Scientist: How does an antibody grip a surface where positive and negative charges sit among small polar side chains and exposed backbone? That is the problem at this site on a helix-turn-helix transcriptional regulator from Actinomycetes.

The target reads: MTIEPASGRHLVGILLAAYGLTAREREICLEVMTGHSTAAIADRLSISPHTVQDHLKAAFTKVGVRSRGELVATLRPDDPTAKP

The starting antibody Fv reads: VH: DVQLQESGPSLVKPSQTLSLTCSVTGDSVEYNGWSWIRKFPGNRLEYMGYVYIEGEIYYNPSLKSRISITRDTSKNQYYLDLNSVTTEDTATYYCANNPFEYWGQGTLVTVSA VL: DIVLTQSPATLSVTPGNSVSLSCRASQSVRDELHWYQQKSHESPRLLIKYANQLLSGIPSRFSGSGSGTDFTLSINSVETEDFGMYFCQQLRSSYPTFGGGTKLEIK

The two are predicted to dock like this:
Amino acid sequence: MTIEPASGRHLVGILLAAYGLTAREREICLEVMTGHSTAAIADRLSISPHTVQDHLKAAFTKVGVRSRGELVATLRPDDPTAKP
Amino acid sequence: DVQLQESGPSLVKPSQTLSLTCSVTGDSVEYNGWSWIRKFPGNRLEYMGYVYIEGEIYYNPSLKSRISITRDTSKNQYYLDLNSVTTEDTATYYCANNPFEYWGQGTLVTVSA
Amino acid sequence: DIVLTQSPATLSVTPGNSVSLSCRASQSVRDELHWYQQKSHESPRLLIKYANQLLSGIPSRFSGSGSGTDFTLSINSVETEDFGMYFCQQLRSSYPTFGGGTKLEIK
């Protein structure tokens, strides 16, 4: 991990851990970063859309954003506001 | 704190459209998920529909031909329209956030000639 | 539809005693089950999320257990303010459903 060239997904994972997200919250945020809808995330993770929404709201609060678009903008690898 | 308040008519005639407003304070309608739930006489609760954080809308299949949920971000409100009501639609109507932690006080709507 | 069957329909208890309320799902909801209290003339109040996670501000005498299809809400040493209706709700499907409720009343 630390030896490989950083990919966008690897860097996002490191940043998410720095925000104090739970493992489930990080997993869902990574799915959001890849562009999956709430329904698709629910299917891929074998949880309900309501559970996805609950975790997304918790993640938004911890990251300090209000929407998926803001989350993506904050967590992009080259975003100067994203911090570990 | 988040607060929700339902408003609208308390009496509606059969075949008309029931229209309710939920006014939200302490949170933004645009950036959260919101629901309508009703409680029938006899204490049966029925989920009616919700809006996801992303703005997608989902309706209870039993209502999907008659229900509309919309929102107005400038007023920080969201709305329920239920068409072609009958006396069986008499209930207390609640608005709530998703996943139902904050509820309005409820408004009784009676459908009667 | 996932049907939630709550039992008993009415439960009479003397304050100070403990009770358990049952919710059975027609198919597995895993842990995606919530419990609500509703007192007369009040809105439903969320007590427990995800079968066993007590919300902040809810007295510790409330607890939840179970997974899959069988769930229990327990109230240790019932107090007079606890009387009212209790509902379970599943959020496993994209179409949430509620149980029919249990009325907790003074014996």

Colleague: Burying polar groups costs them their water, so they need suitable partners. Every structure and effect here is computed rather than measured. Numbering is sequential along each chain, and antibody residues are marked heavy or light.

Scientist: Take heavy Asn32Asp with heavy Ile53Leu. The asparagine rests against the target's Lys57, while the isoleucine touches Phe60 and Gln53 and hydrogen-bonds to the latter through its backbone.

Colleague: The pair is expected to help and becomes the incumbent. Heavy Asp32 forms a salt bridge with Lys57, which heavy Asp27 gives up. Heavy Leu53 keeps the Phe60 contact and backbone bond, and the heavy Asn98 backbone gains a bond to Lys57. Better pairing of that lysine may contribute, but neither change is isolated.

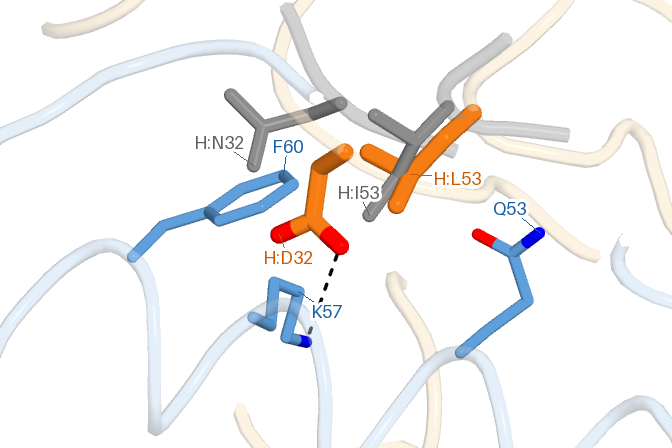
Heavy Ile53Leu and Asn32Asp near target Gln53, Lys57 and Phe60, with old side chains gray, new ones orange and target residues blue. Dashes in these pictures mark polar contacts in a single prediction; only those that persist from model to model count as bonds in the text.

Scientist: What about light Tyr50Arg with light Arg92Ser? The tyrosine lies against the target's Thr51, Asp54 and His55, hydrogen-bonding to Asp54. The arginine bonds to the side chain and backbone of target Ser46.

Colleague: That is a predicted loss. Light Arg50 makes a salt bridge with Asp54 but lacks the ring's packing, and light Ser92 only grazes Ser48. The new charge pair apparently cannot repay both sacrifices.

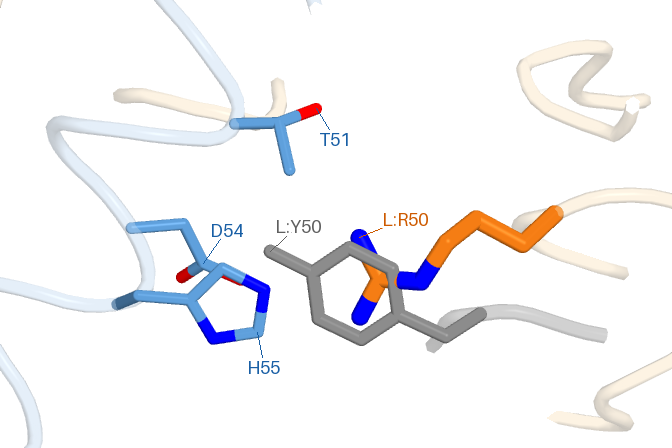
Light Tyr50Arg beside target Thr51, Asp54 and His55.

Scientist: Consider heavy Asp32Glu and light Leu91Val. The aspartate pairs with target Lys57; the leucine touches target His50 and bonds to Ser48 through its backbone.

Colleague: They are predicted to be tolerated, without displacing the incumbent. The longer acid still reaches Lys57. Valine loses the His50 contact but retains the backbone bond, suggesting some freedom in size here.

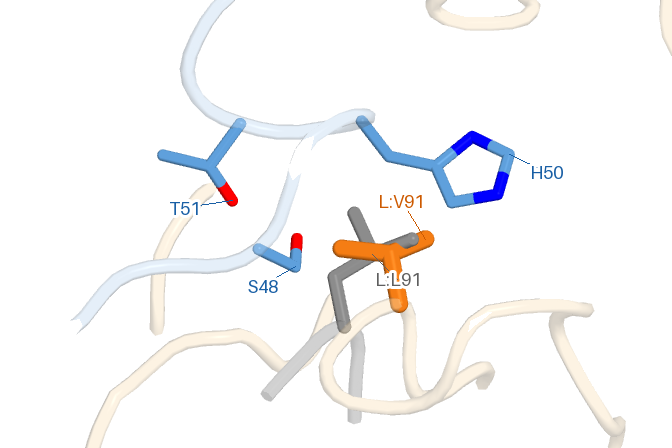
Light Leu91Val near target Ser48, His50 and Thr51.

Scientist: And light Leu91Gly with heavy Asn97Ala? That same leucine meets His50 and Ser48, whereas the asparagine only brushes target Lys57.

Colleague: This mutant is expected to reduce affinity. Glycine keeps the Ser48 bond, but light Glu32 loses its bond to that serine's backbone, and heavy Ala97 has no lasting contact. Glycine may loosen the loop in a way valine does not, though the alanine could also be responsible.

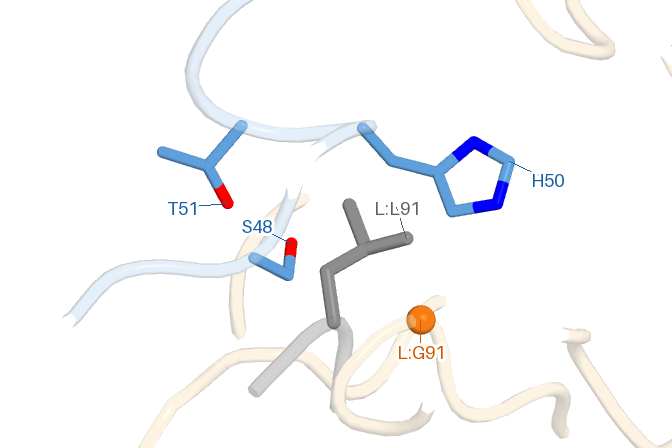
Light Leu91Gly near target Ser48, His50 and Thr51.

Scientist: Suppose light Tyr50Phe accompanies light Arg92Ser, removing the hydroxyl that bonds to target Asp54 and the arginine that holds Ser46.

Colleague: Together they are expected to hurt. The phenyl ring packs only against Thr51, and the serine scarcely reaches Ser48. The hydroxyl may help seat the ring, but the missing Ser46 bonds confound that reading.

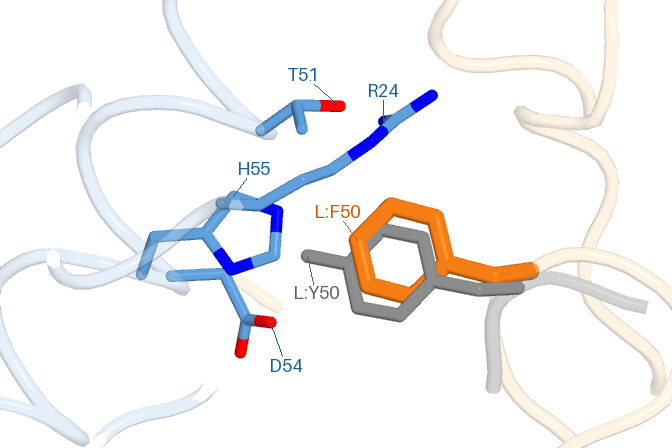
Light Tyr50Phe with target Arg24, Thr51, Asp54 and His55.

Scientist: How do heavy Asp32Ile and heavy Pro99Thr fare? The acid pairs with target Lys57, and the proline sits against target Asp54.

Colleague: They are predicted to be damaging. Isoleucine makes no stable contact, threonine merely skims Asp54 and Lys57, and heavy Asn98 loses its lysine bond. Lost polar partners and a less rigid loop are both plausible causes.

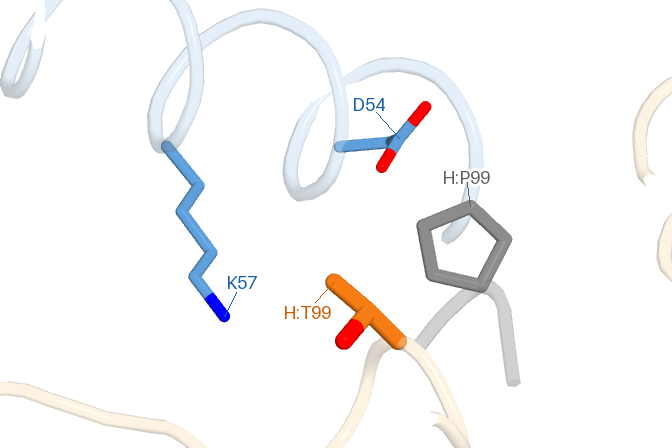
Heavy Pro99Thr beside target Asp54 and Lys57.

Scientist: Take heavy Asp32Leu with light Arg92Asn, replacing the partners of target Lys57 and Ser46, respectively.

Colleague: I read a predicted loss. Leucine lies against Lys57 but cannot answer its charge, and asparagine hardly touches Ser48. The Ser46 bonds from this position vanish, as do two heavy-chain partners' bonds to Gln53. Greasy contact seems a poor trade for these polar links.

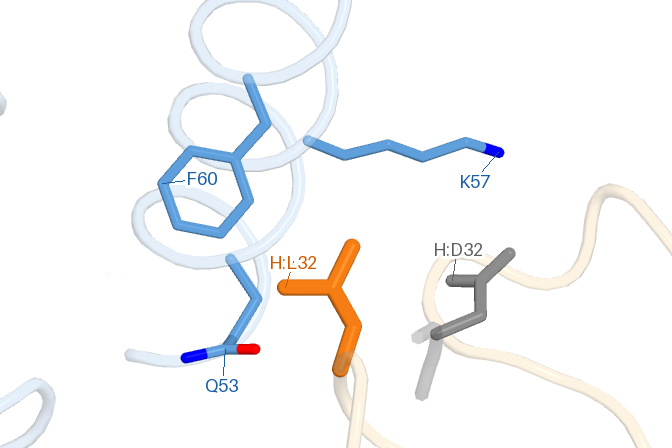
Heavy Asp32Leu near target Gln53, Lys57 and Phe60.

Scientist: What of heavy Asp32Asn with light Ser94Arg? The aspartate bridges to target Lys57, and the serine's backbone bonds to target His50.

Colleague: No real difference is predicted, so the incumbent stays. Asparagine hydrogen-bonds to Lys57, and arginine preserves the backbone bond. A neutral polar partner may therefore suffice for the lysine, which cautions against crediting the earlier gain to charge alone.

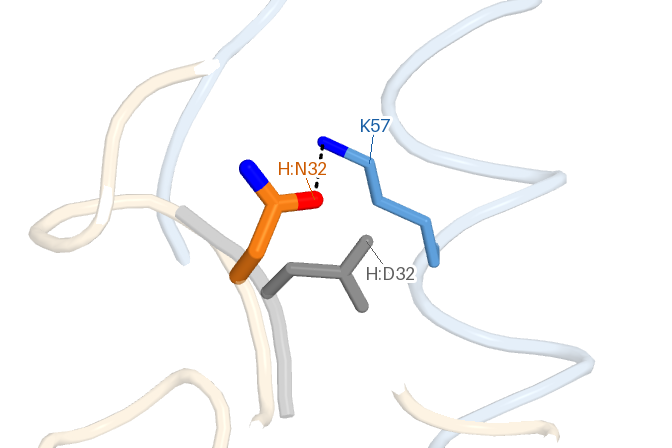
Heavy Asp32Asn beside target Lys57.

Scientist: Now light Ser93Asn and light Ser94Ala. The first serine grazes target Ser48 and His50; the second makes that backbone bond to His50.

Colleague: Both together are predicted to be tolerated, with no advantage. Those contacts persist. Serine, arginine and alanine all supply the bond at light 94, presumably because it needs no side chain.

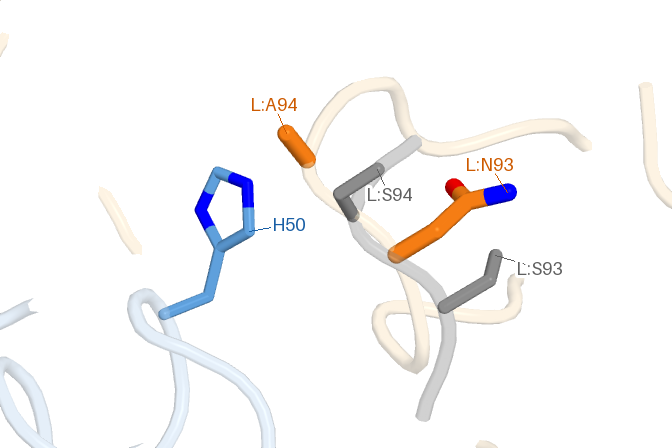
Light Ser93Asn and Ser94Ala near target His50.

Scientist: What if heavy Asp32Asn comes with light Arg92His? The original residues hold target Lys57 and Ser46.

Colleague: That combination is expected to reduce affinity. Histidine only skirts Ser46, Ile47 and Ser48, and the asparagine now scarcely meets Lys57. Since the same asparagine is tolerated in another pairing, suspicion falls on losing arginine's long reach and hydrogen-bond donors.

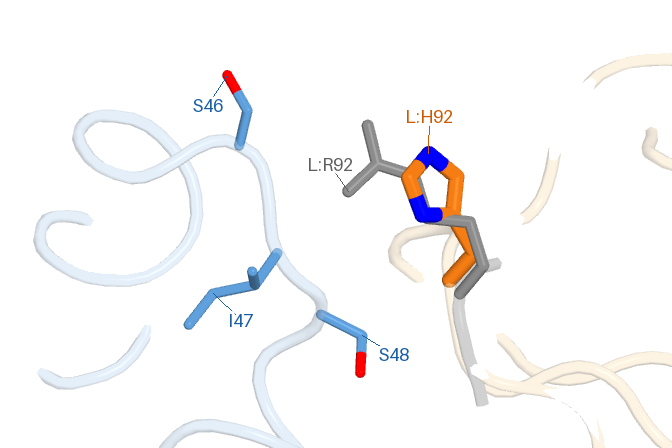
Light Arg92His beside target Ser46, Ile47 and Ser48.

Scientist: Consider heavy Glu54Gln with light Tyr50Ile. The glutamate pairs with target Arg68 and bonds to Gln53; the tyrosine covers Thr51, Asp54 and His55.

Colleague: The predicted loss is large. No reliable binding arrangement emerges, so there are no new contacts to interpret. Removing a salt bridge and an aromatic contact together may leave too little anchoring.

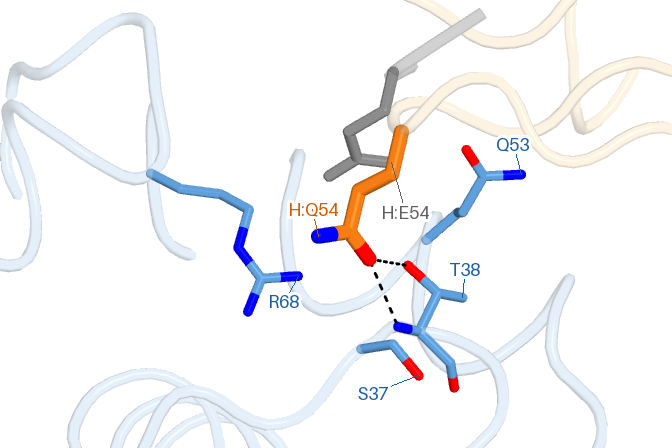
Heavy Glu54Gln with target Ser37, Thr38, Gln53 and Arg68.

Scientist: And heavy Asp27Phe with light Tyr50Phe? In the incumbent, that aspartate pairs with target Arg66, while the tyrosine's hydroxyl bonds to Asp54.

Colleague: This is expected to hurt. Heavy Phe27 finds no steady partner, and light Phe50 touches Asp54 without bonding to it. Each change removes a polar interaction, so either could matter.

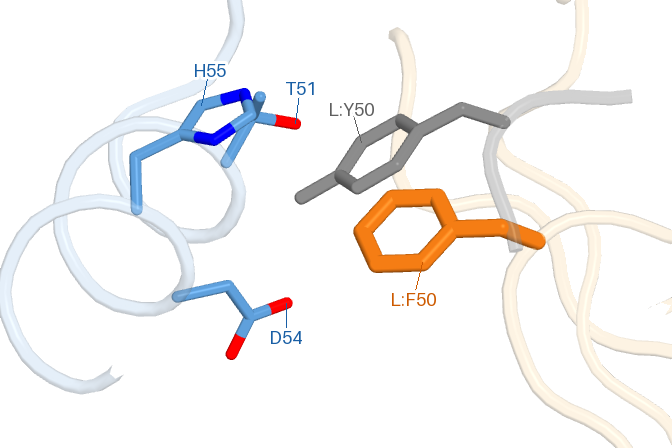
Light Tyr50Phe beside target Thr51, Asp54 and His55.

Scientist: How about heavy Glu56Asp and light Arg30Ser? The glutamate has no consistent target contact, and the arginine bonds to target Ser46 at both side chain and backbone.

Colleague: The predicted effect is neutral, and neither is kept. Neither new residue engages the target. Light Arg30's bonds seem dispensable, perhaps because light Arg92 still holds Ser46.

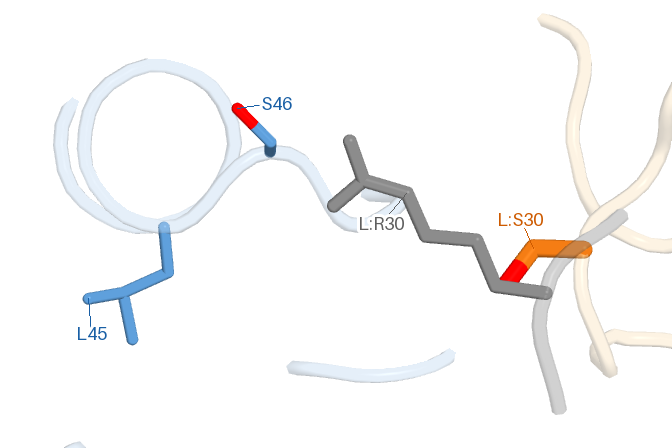
Light Arg30Ser near target Leu45 and Ser46.

Scientist: Take heavy Asp32Gly with light Tyr50Val. One replaces the acid at target Lys57, the other the ring over Thr51, Asp54 and His55.

Colleague: They are predicted to be severely damaging, and the complex has no trustworthy arrangement. Neither small residue has a polar side chain, so both chains plausibly lose a foothold on the same helix.

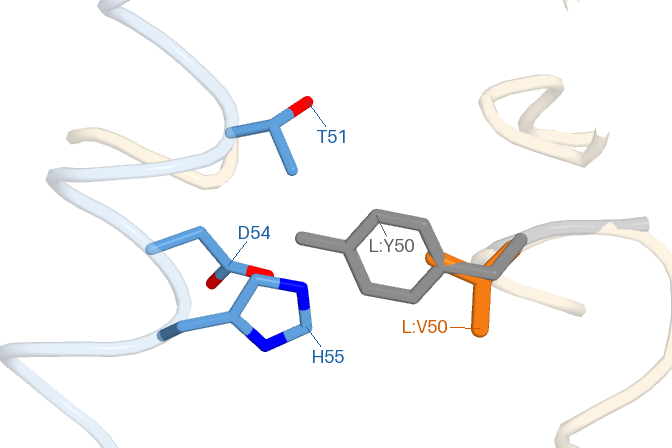
Light Tyr50Val, laid onto the incumbent's pose, with target Thr51, Asp54 and His55.

Scientist: What about Tyr50Gln in both chains? The heavy tyrosine packs against target His50, and the light one against Thr51, Asp54 and His55.

Colleague: The mutant is expected to reduce affinity. Heavy Gln50 gains a hydrogen bond to His50, but light Gln50 only brushes Thr51. Given the other replacements of the light tyrosine, its loss is the likelier cause.

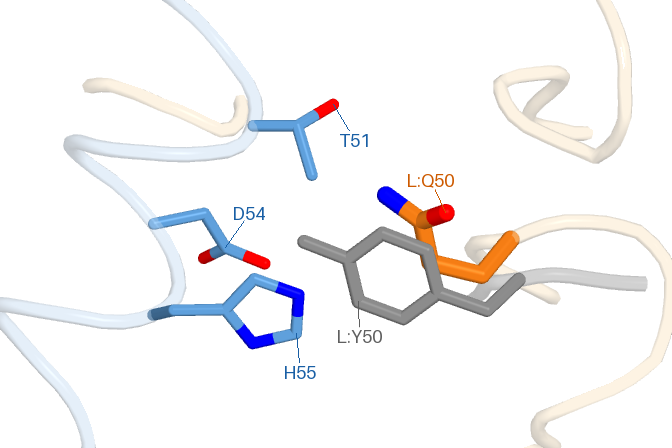
Light Tyr50Gln beside target Thr51, Asp54 and His55.

Scientist: Consider heavy Tyr50Asn with heavy Asn98Ala. The ring touches target His50, and the asparagine's backbone bonds to target Lys57.

Colleague: That brings a large predicted gain and becomes the incumbent. Alanine keeps the backbone bond, while heavy Asn50 hardly touches His50. The neighbors rearrange: heavy Tyr58 now packs on His50, and heavy Glu56 bonds to Thr38 and Gln53, as heavy Leu53 and Glu54 release Gln53. Removing the ring may let this loop settle differently, though the alanine's share is unknown.

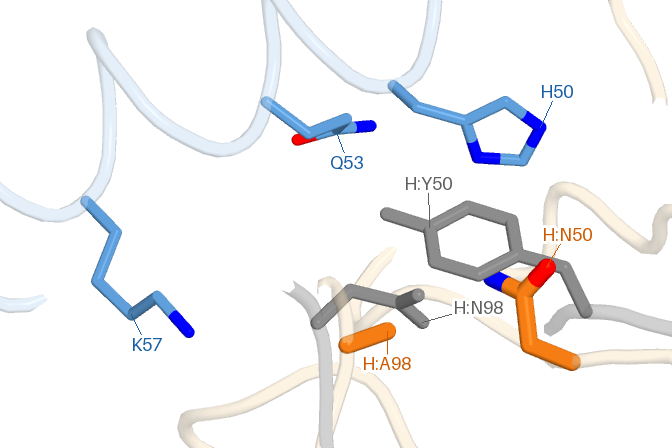
Heavy Asn98Ala and Tyr50Asn with target His50, Gln53 and Lys57.

Scientist: From there, what do heavy Tyr58Trp and light Tyr50Arg do? The heavy tyrosine lies against target Pro49 and His50; the light one touches Thr51 and His55 and bonds to Asp54.

Colleague: They are expected to hurt badly. Tryptophan keeps no steady contact, perhaps being too bulky, and heavy Glu56 loses Gln53. Arginine again pairs with Asp54 without replacing the packing, and light Arg30 ends up near the like-charged target Arg24.

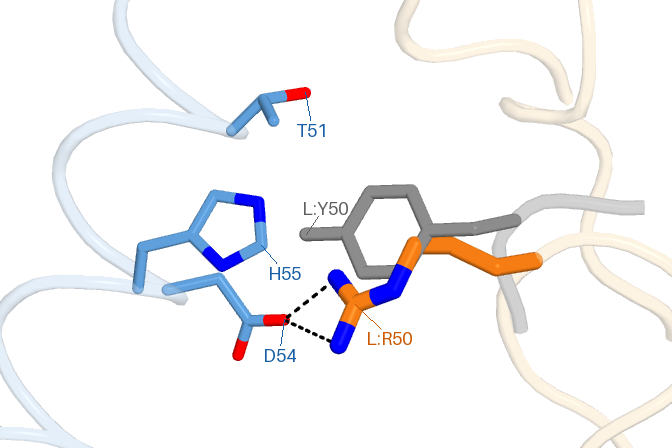
Light Tyr50Arg near target Thr51, Asp54 and His55.

Scientist: And heavy Asn97Lys with light Arg30His? The asparagine just grazes target Lys57, while the arginine bonds to Ser46.

Colleague: The pair is predicted to be damaging. Heavy Lys97 approaches target Arg66, heavy Asp32 abandons Lys57 for that arginine, and histidine only brushes Ser46. Since serine is tolerated at light 30, the added positive charge is the stronger suspect.

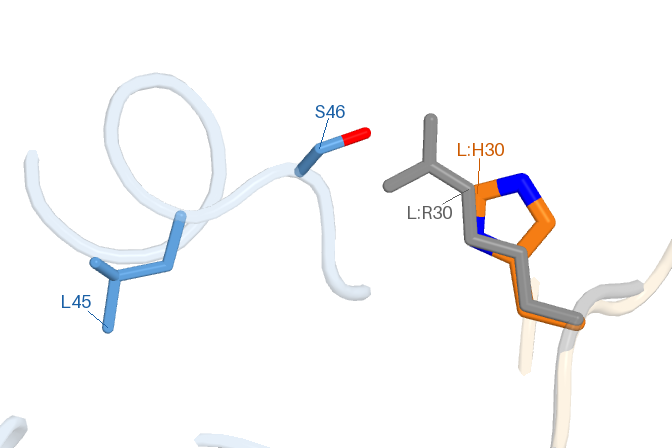
Light Arg30His near target Leu45 and Ser46.

Scientist: Which design comes out best overall?

Colleague: The one carrying heavy Asn32Asp, Tyr50Asn, Ile53Leu and Asn98Ala, with the light chain unchanged. It is expected to enhance affinity greatly over the start, although its modelled interface is only moderately confident.

Its sequences are: VH: DVQLQESGPSLVKPSQTLSLTCSVTGDSVEYDGWSWIRKFPGNRLEYMGNVYLEGEIYYNPSLKSRISITRDTSKNQYYLDLNSVTTEDTATYYCANAPFEYWGQGTLVTVSA VL: DIVLTQSPATLSVTPGNSVSLSCRASQSVRDELHWYQQKSHESPRLLIKYANQLLSGIPSRFSGSGSGTDFTLSINSVETEDFGMYFCQQLRSSYPTFGGGTKLEIK

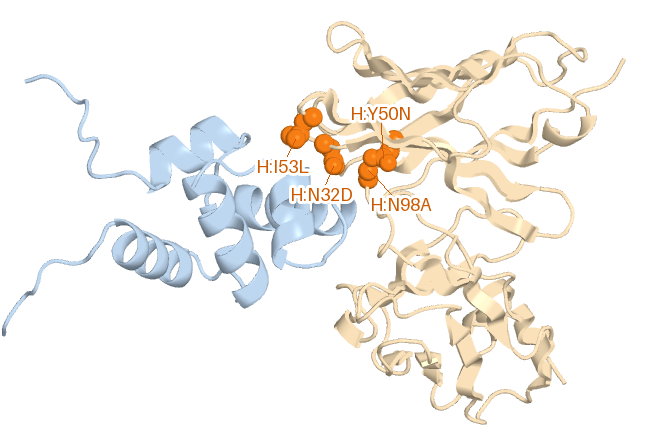
The whole final complex, with target pale blue, binder pale orange and side chains that differ from the start as orange spheres.

Scientist: So what does this target want from a binder?

Colleague: The predictions favor acids facing its basic residues: heavy Asp27 at Arg66, heavy Glu54 at Arg68 and heavy Asp32 at Lys57, where glutamate or asparagine can also serve. They favor light Tyr50, whose ring covers Thr51 and His55 while its hydroxyl bonds to Asp54, and light Arg92 reaching Ser46. Light Lys49 and Glu32 add polar links to Asp54 and Ser48, though neither is varied.

Around target His50, they favor the smaller heavy Asn50, paired with heavy Ala98, with heavy Tyr58 supplying packing and heavy Glu56 bonding to Thr38 and Gln53. Light 93 and 94 look permissive.

Because changes come in pairs, individual blame remains an inference. Still, the predictions argue against replacing light Tyr50 or Arg92, putting greasy residues at heavy 32, using glycine there or at light 91, enlarging heavy Tyr58, or adding positive charge near the target's Arg66.